Nanobody swaps at the interface with ribonuclease VapC

Target, ribonuclease VapC from Alphaproteobacteria: MTAVLDASAALAVIFGEPGEARVRRAMNAGAAMSTVNLAEVVARLARIGRSRDEIARVRESLMAGLAFIDVDESVAVEAGLAIVVTRDHGLSLGDRICLMLAKARGVPVLTADGGMAAVADGLGVTVELIR

Starting nanobody (VHH): QVQLQESGGGLVQAGGSLRLSCAASERTFFLFLVGWFRQAPGREREFLAQITGIRDKTYYAESVKDRTTISRDNAKNTVYLEMNNLNADDTGIYFCAAVLFARYLREDEVQYWGQGTQVTVSS

Backbone model:
């Protein structure tokens, strides 16, 4: 495992947006994403009208290079505590879970969200902007 | 495994139009970046046009941009290339190409190629 993706990074691959090549390289080397961030990806696809079956196909296609990691109690606690650092940067619970999963695994987060990069040092997590 | 089948090639009069189809049976085809290359006799394969999965964003080679349209119909798992004002330089083999989860078609990164369909432009 070489990186953890947030929803924005996964969507860059899915939609062919700027930065997708960097994310594809991480996926080729083995990347991960929390199931909370998967829920965000699924929600975005549902909002643009993709059916349950189409979304299942997206998930299956991503699994070749992307492991979906359930959030355990340890990561959940750390994501809750992270609010102290992140509260003024507009980061969601999903963002905090993504950051704390990456911290637990000792790997960077890949994201399109500059707000995540802004809190990286305060949380002791490496964050790489894909664009 | 994805199998791509081109159709719509053949003999076309100069000044006319072509409409090529690239069909796949793969259920995830709507996720694929799909596009077209062509190869004229004695020349290297050249990129013509592409369309992304899901959002259907298009990109065209500058040399054909003003007379070319790429589109897709996800209900039929098919991508179309239309080109107008054909001339002898448009003669060649036209190839459908597909890559899962990509932004730009790069010839060396194409995952699946069609067999190609011949287009011949006559005067």

Numbering is sequential along each chain, not by an antibody scheme. All structures and binding outcomes here are computed, and none is measured.

The target site combines hydrophobic residues (V13, I14, F15, V58, L62), a loop from G16 to P18, and charged helical residues (E20, R24, E54, R57). The nanobody's CDR1 lies against target E54, R57 and V58, its CDR2 covers F15, and its CDR3 reaches the loop and the patch around I14 and L62.

The first variant changes R to K at position 103 and Y to L at position 104, both in CDR3, and computed binding goes down. Binder R103 originally lies along target G16, E17, P18 and E20, hydrogen bonding to the G16 backbone, while Y104 only grazes E20. The variant has no reliable pose, but arginine's richer contacts make it the likelier loss.

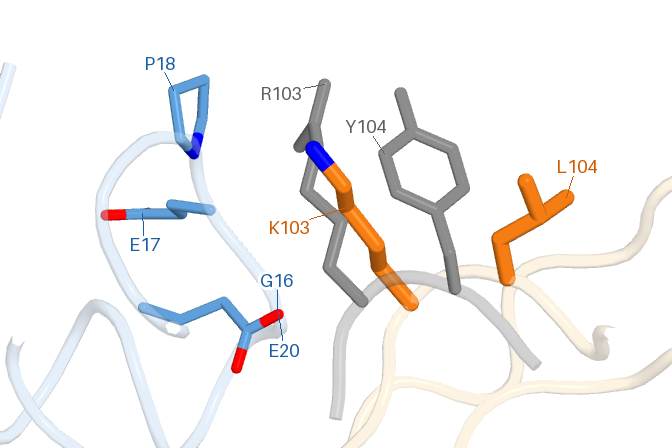
R to K at position 103 and Y to L at position 104, with old side chains gray, new ones orange, and target G16, E17, P18 and E20 blue. Here and below, any dashes link polar atoms that lie close in one sampled model; the text follows the consensus of the predictions, so the two can differ.

Changing L to F at positions 31 and 100, with R to Q at position 103, leaves predicted affinity far below the start. Binder L31 had rested on target V58, and L100 had brushed S61. No dependable pose emerges, so crowding by the rings and loss of arginine both remain possible causes.

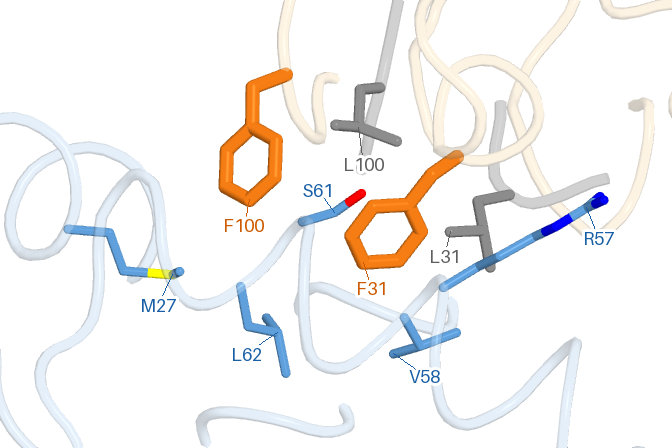
L to F at positions 31 and 100, near target M27, V58, S61 and L62.

The next variant combines T to N at position 28, R to L at position 55 and R to Y at position 106. The calculation favors it, making it the running best. Binder residue 55, in CDR2, keeps its contact with target F15 but no longer puts a positive charge near target R44, a plausible benefit that is not isolated. Binder N28 touches target R57 as threonine did, and position 106 has no stable contact.

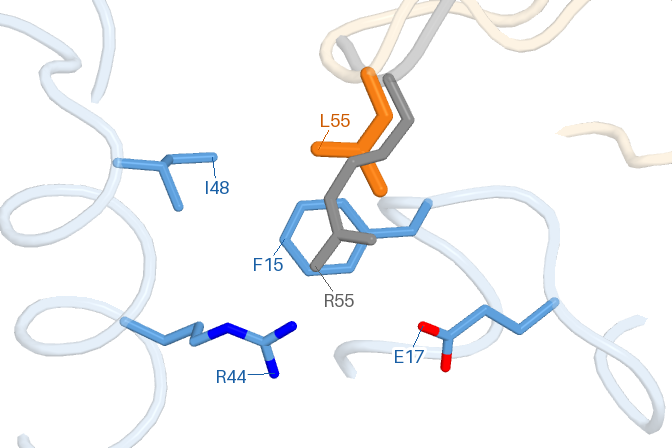
R to L at position 55, beside target F15, R44 and I48.

With F to Y at position 30 and T to M at position 52, predicted affinity is lower than for the running best. Binder Y30 adds a hydrogen bond to the target E54 backbone, and M52 sits more fully against F15. However, binder R103 loses its G16 hydrogen bond and E17 contact, which may outweigh those gains.

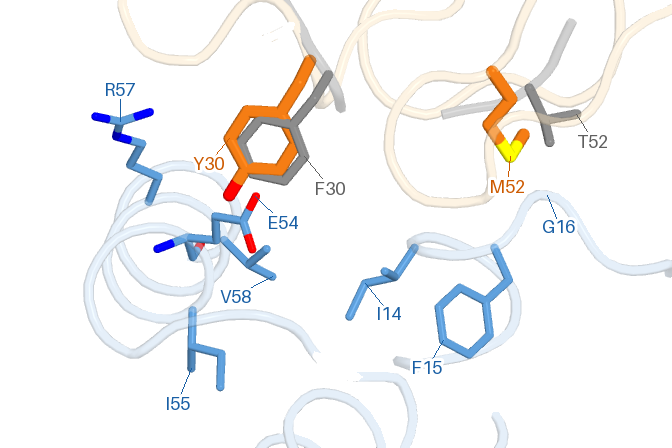
F to Y at position 30 and T to M at position 52, with target F15, E54 and R57.

Swapping F to Y at both positions 30 and 101 is disfavored by the calculation. Binder Y30 keeps target E54 but loses target R57. Binder Y101 retains V13, I14, S61 and L62 and hydrogen bonds to the V58 backbone, perhaps too little reward for burying a hydroxyl in a largely hydrophobic patch.

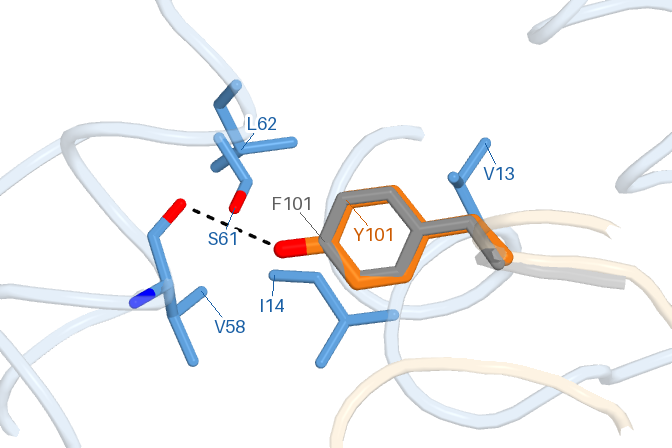
F to Y at position 101, among target V13, I14, V58, S61 and L62.

After V to I at position 99 and Y to R at position 104, computed binding goes up, and both swaps carry forward. Neither CDR3 position holds a lasting target contact before or after. Binder R103 trades its hydrogen bond to target G16 for one from its own backbone to E20, but the contacts do not clearly explain the gain.

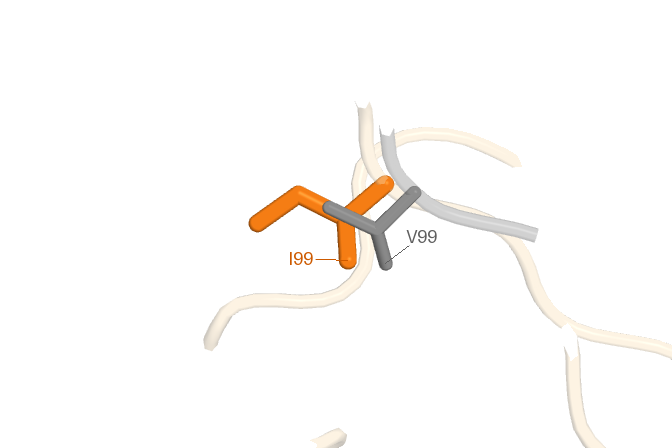
V to I at position 99, with no target residue close enough to draw.

Together, N to V at position 28, L to N at position 31 and F to I at position 101 send computed binding sharply down. In the running best, binder N28 hydrogen bonds to target S61, L31 meets V58, and F101 covers the patch around I14. The variant cannot be placed with confidence, possibly because it gives up a polar group, a hydrophobic contact and a ring at once.

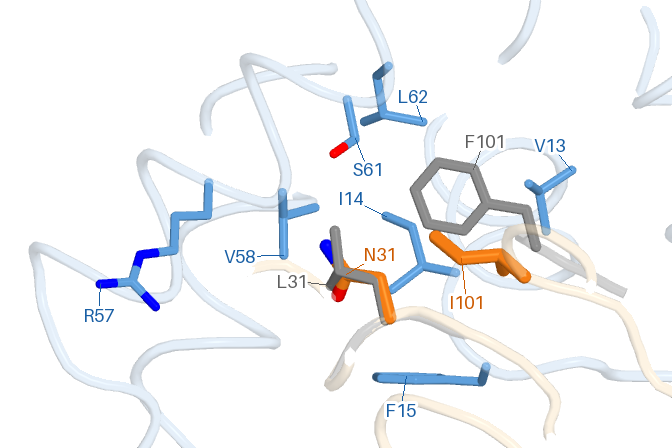
F to I at position 101 and L to N at position 31, laid onto the earlier pose near target I14, V58 and L62.

A variant with L to H at position 31, I to Y at position 54 and F to W at position 101 is strongly disfavored by the calculation. The replaced residues contact target V58, F15 and the I14 patch, respectively. Without a trustworthy pose, the damage cannot be assigned.

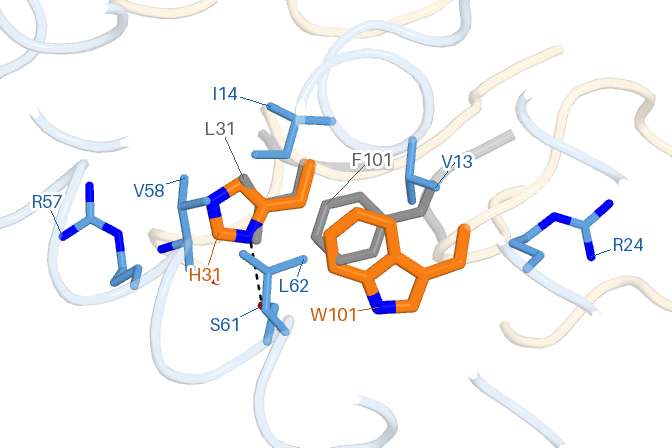
F to W at position 101 and L to H at position 31, near target I14, V58 and L62.

Pairing K to R at position 57 with F to W at position 101 leaves predicted affinity about the same, so the running best stands. Binder W101 keeps the phenylalanine's contacts and also leans on target R24, while binder R57 newly skims F15 and E17. Tryptophan thus seems tolerated, pointing to position 31 or 54 in the preceding loss.

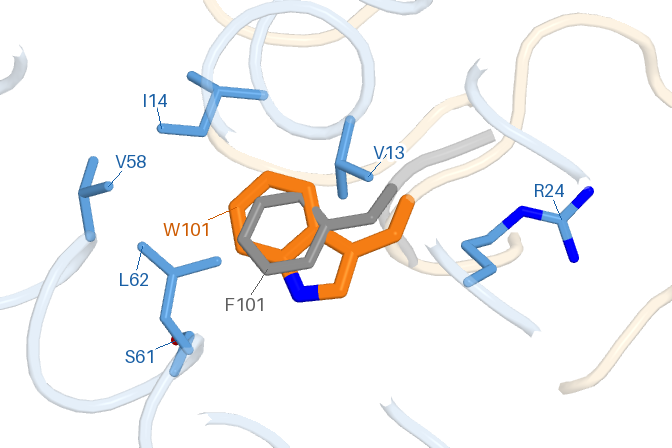
F to W at position 101, with target V13, I14, R24, S61 and L62.

With D to K at position 56 and K to R at position 57, predicted affinity is far higher, giving a new running best. Binder position 56 has no persistent contact either way, and binder R57 only brushes target E17. Binder F30 gains target V58, while N28 leaves target R57. Because the preceding variant shared the arginine without benefit, position 56 may matter more. A more positive CDR2 could suit the acidic E17, though direct contacts explain little.

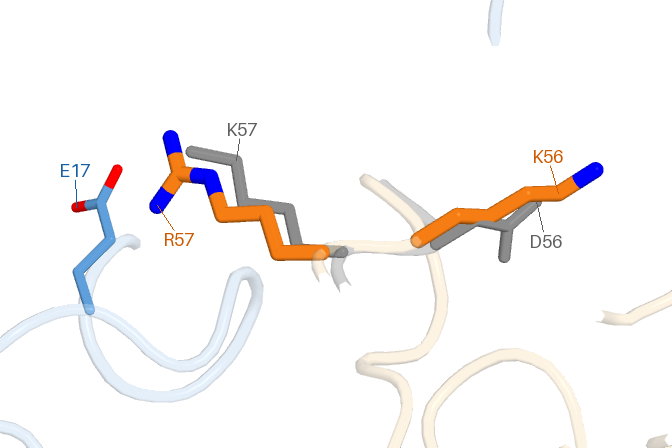
D to K at position 56 and K to R at position 57, with target E17.

Combining F to W at position 30, T to Y at position 52 and L to F at position 55 drives computed binding far down. Binder Y52 gains hydrogen bonds to the target backbone at V13, I14 and G16, and F55 reaches I48 as well as F15. Meanwhile, binder W30 loses target R57, and binder R27 loses a salt bridge with D53. The bulkier residues may enlarge the CDR2 interface at CDR1's expense.

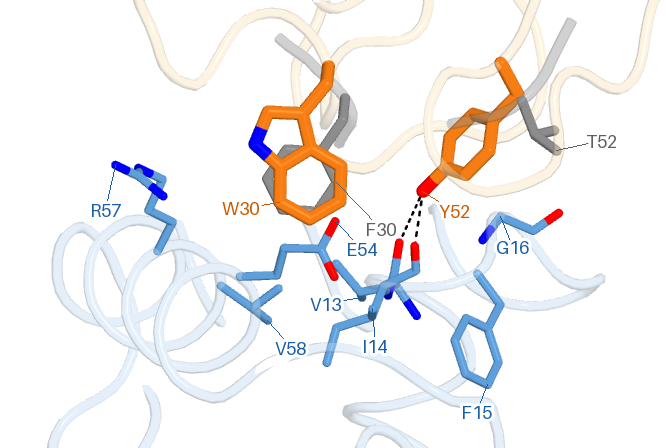
F to W at position 30 and T to Y at position 52, with target V13 through G16, E54, R57 and V58.

For L to I at position 31 with R to H at position 103, predicted affinity is lower. Binder I31 still meets target V58, and H103 keeps the arginine's contacts while adding a hydrogen bond to E20. The contacts do not account for the decline, though losing positive charge beside target E17 and E20 may contribute.

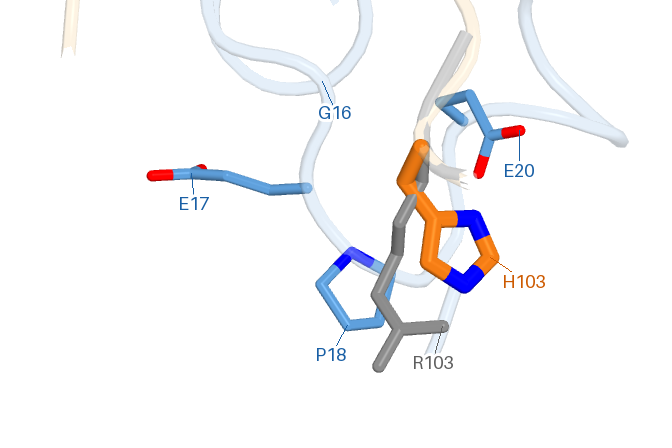
R to H at position 103, against target G16, E17, P18 and E20.

Swapping L to F at position 55 and R to K at position 103 is heavily disfavored by the calculation. The old residues contact target F15 and the G16 to E20 stretch, and the variant's placement is uncertain. Lysine preserves charge, so arginine's flat, hydrogen-bonding guanidinium group may matter, although both swaps also occur in earlier losses.

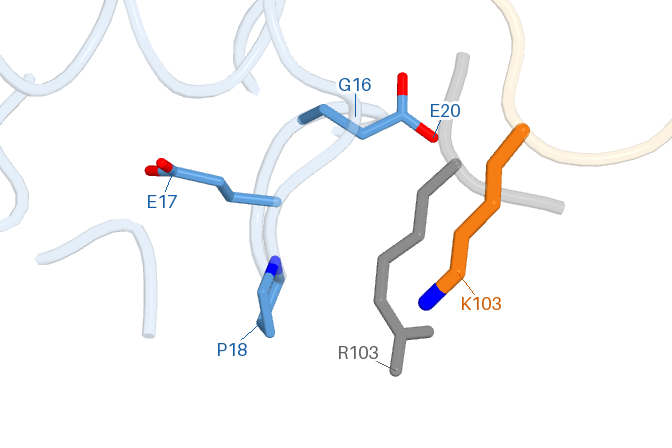
R to K at position 103, beside target G16, E17, P18 and E20.

When L to R at position 31 joins L to P at position 55 and R to P at position 57, computed binding goes down steeply. No reliable pose shows what becomes of the contacts with target V58, F15 and E17. Arginine probably suits neither hydrophobic V58 nor the neighboring target R57, and the prolines may distort CDR2.

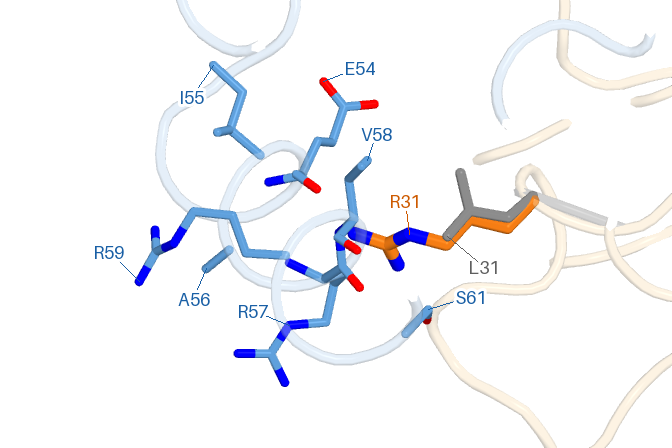
L to R at position 31, laid onto the earlier pose near target R57, V58 and S61.

Changing T to P at position 52 and L to G at position 55 makes predicted affinity much lower. Binder residue 52 loses its light touch on target F15, G55 hardly reaches that ring, and F30 loses V58. Uncovering F15 and altering the loop's flexibility are plausible causes.

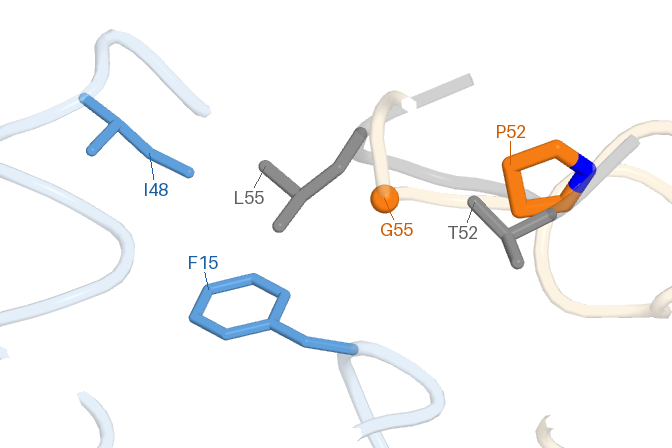
T to P at position 52 and L to G at position 55, with target F15 and I48.

The overall best design carries N28, L55, K56, R57, I99, R104 and Y106. Its modelled interface is confident, and its predicted affinity is far higher than at the start.

Final nanobody: QVQLQESGGGLVQAGGSLRLSCAASERNFFLFLVGWFRQAPGREREFLAQITGILKRTYYAESVKDRTTISRDNAKNTVYLEMNNLNADDTGIYFCAAILFARRLYEDEVQYWGQGTQVTVSS

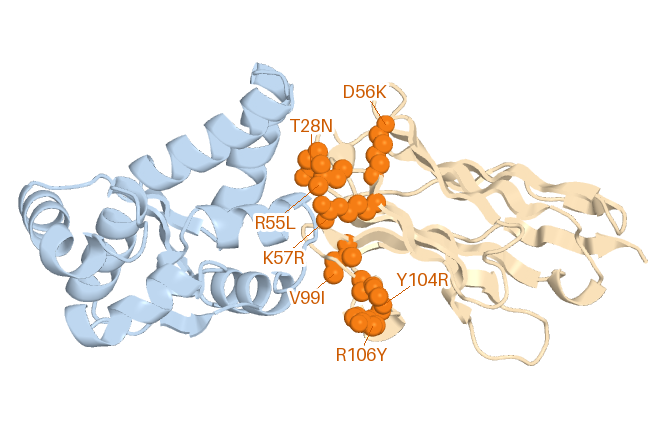
The whole final complex, with target pale blue, binder pale orange, and side chains that differ from the start as orange spheres.

Against this target, the predictions favor a hydrophobic center: binder F101 on target V13, I14, M27 and L62, binder F30 and L31 on V58, and binder I54 and L55 on F15. Around it they favor complementary polar residues, with binder R103 along target G16 to E20, binder R27 and E109 forming salt bridges with D53 and R24, and binder N28 hydrogen bonding to S61. The predicted gains keep this center intact and include removing positive charge at 55 and adding it at 56. Since every variant combines swaps, the cautions are tentative: avoid replacing binder R103 or L31, adding hydroxyls at 30 or 101, enlarging T52, or putting proline or glycine into the tested CDR2 positions. Extra hydrogen bonds alone do not ensure higher computed binding.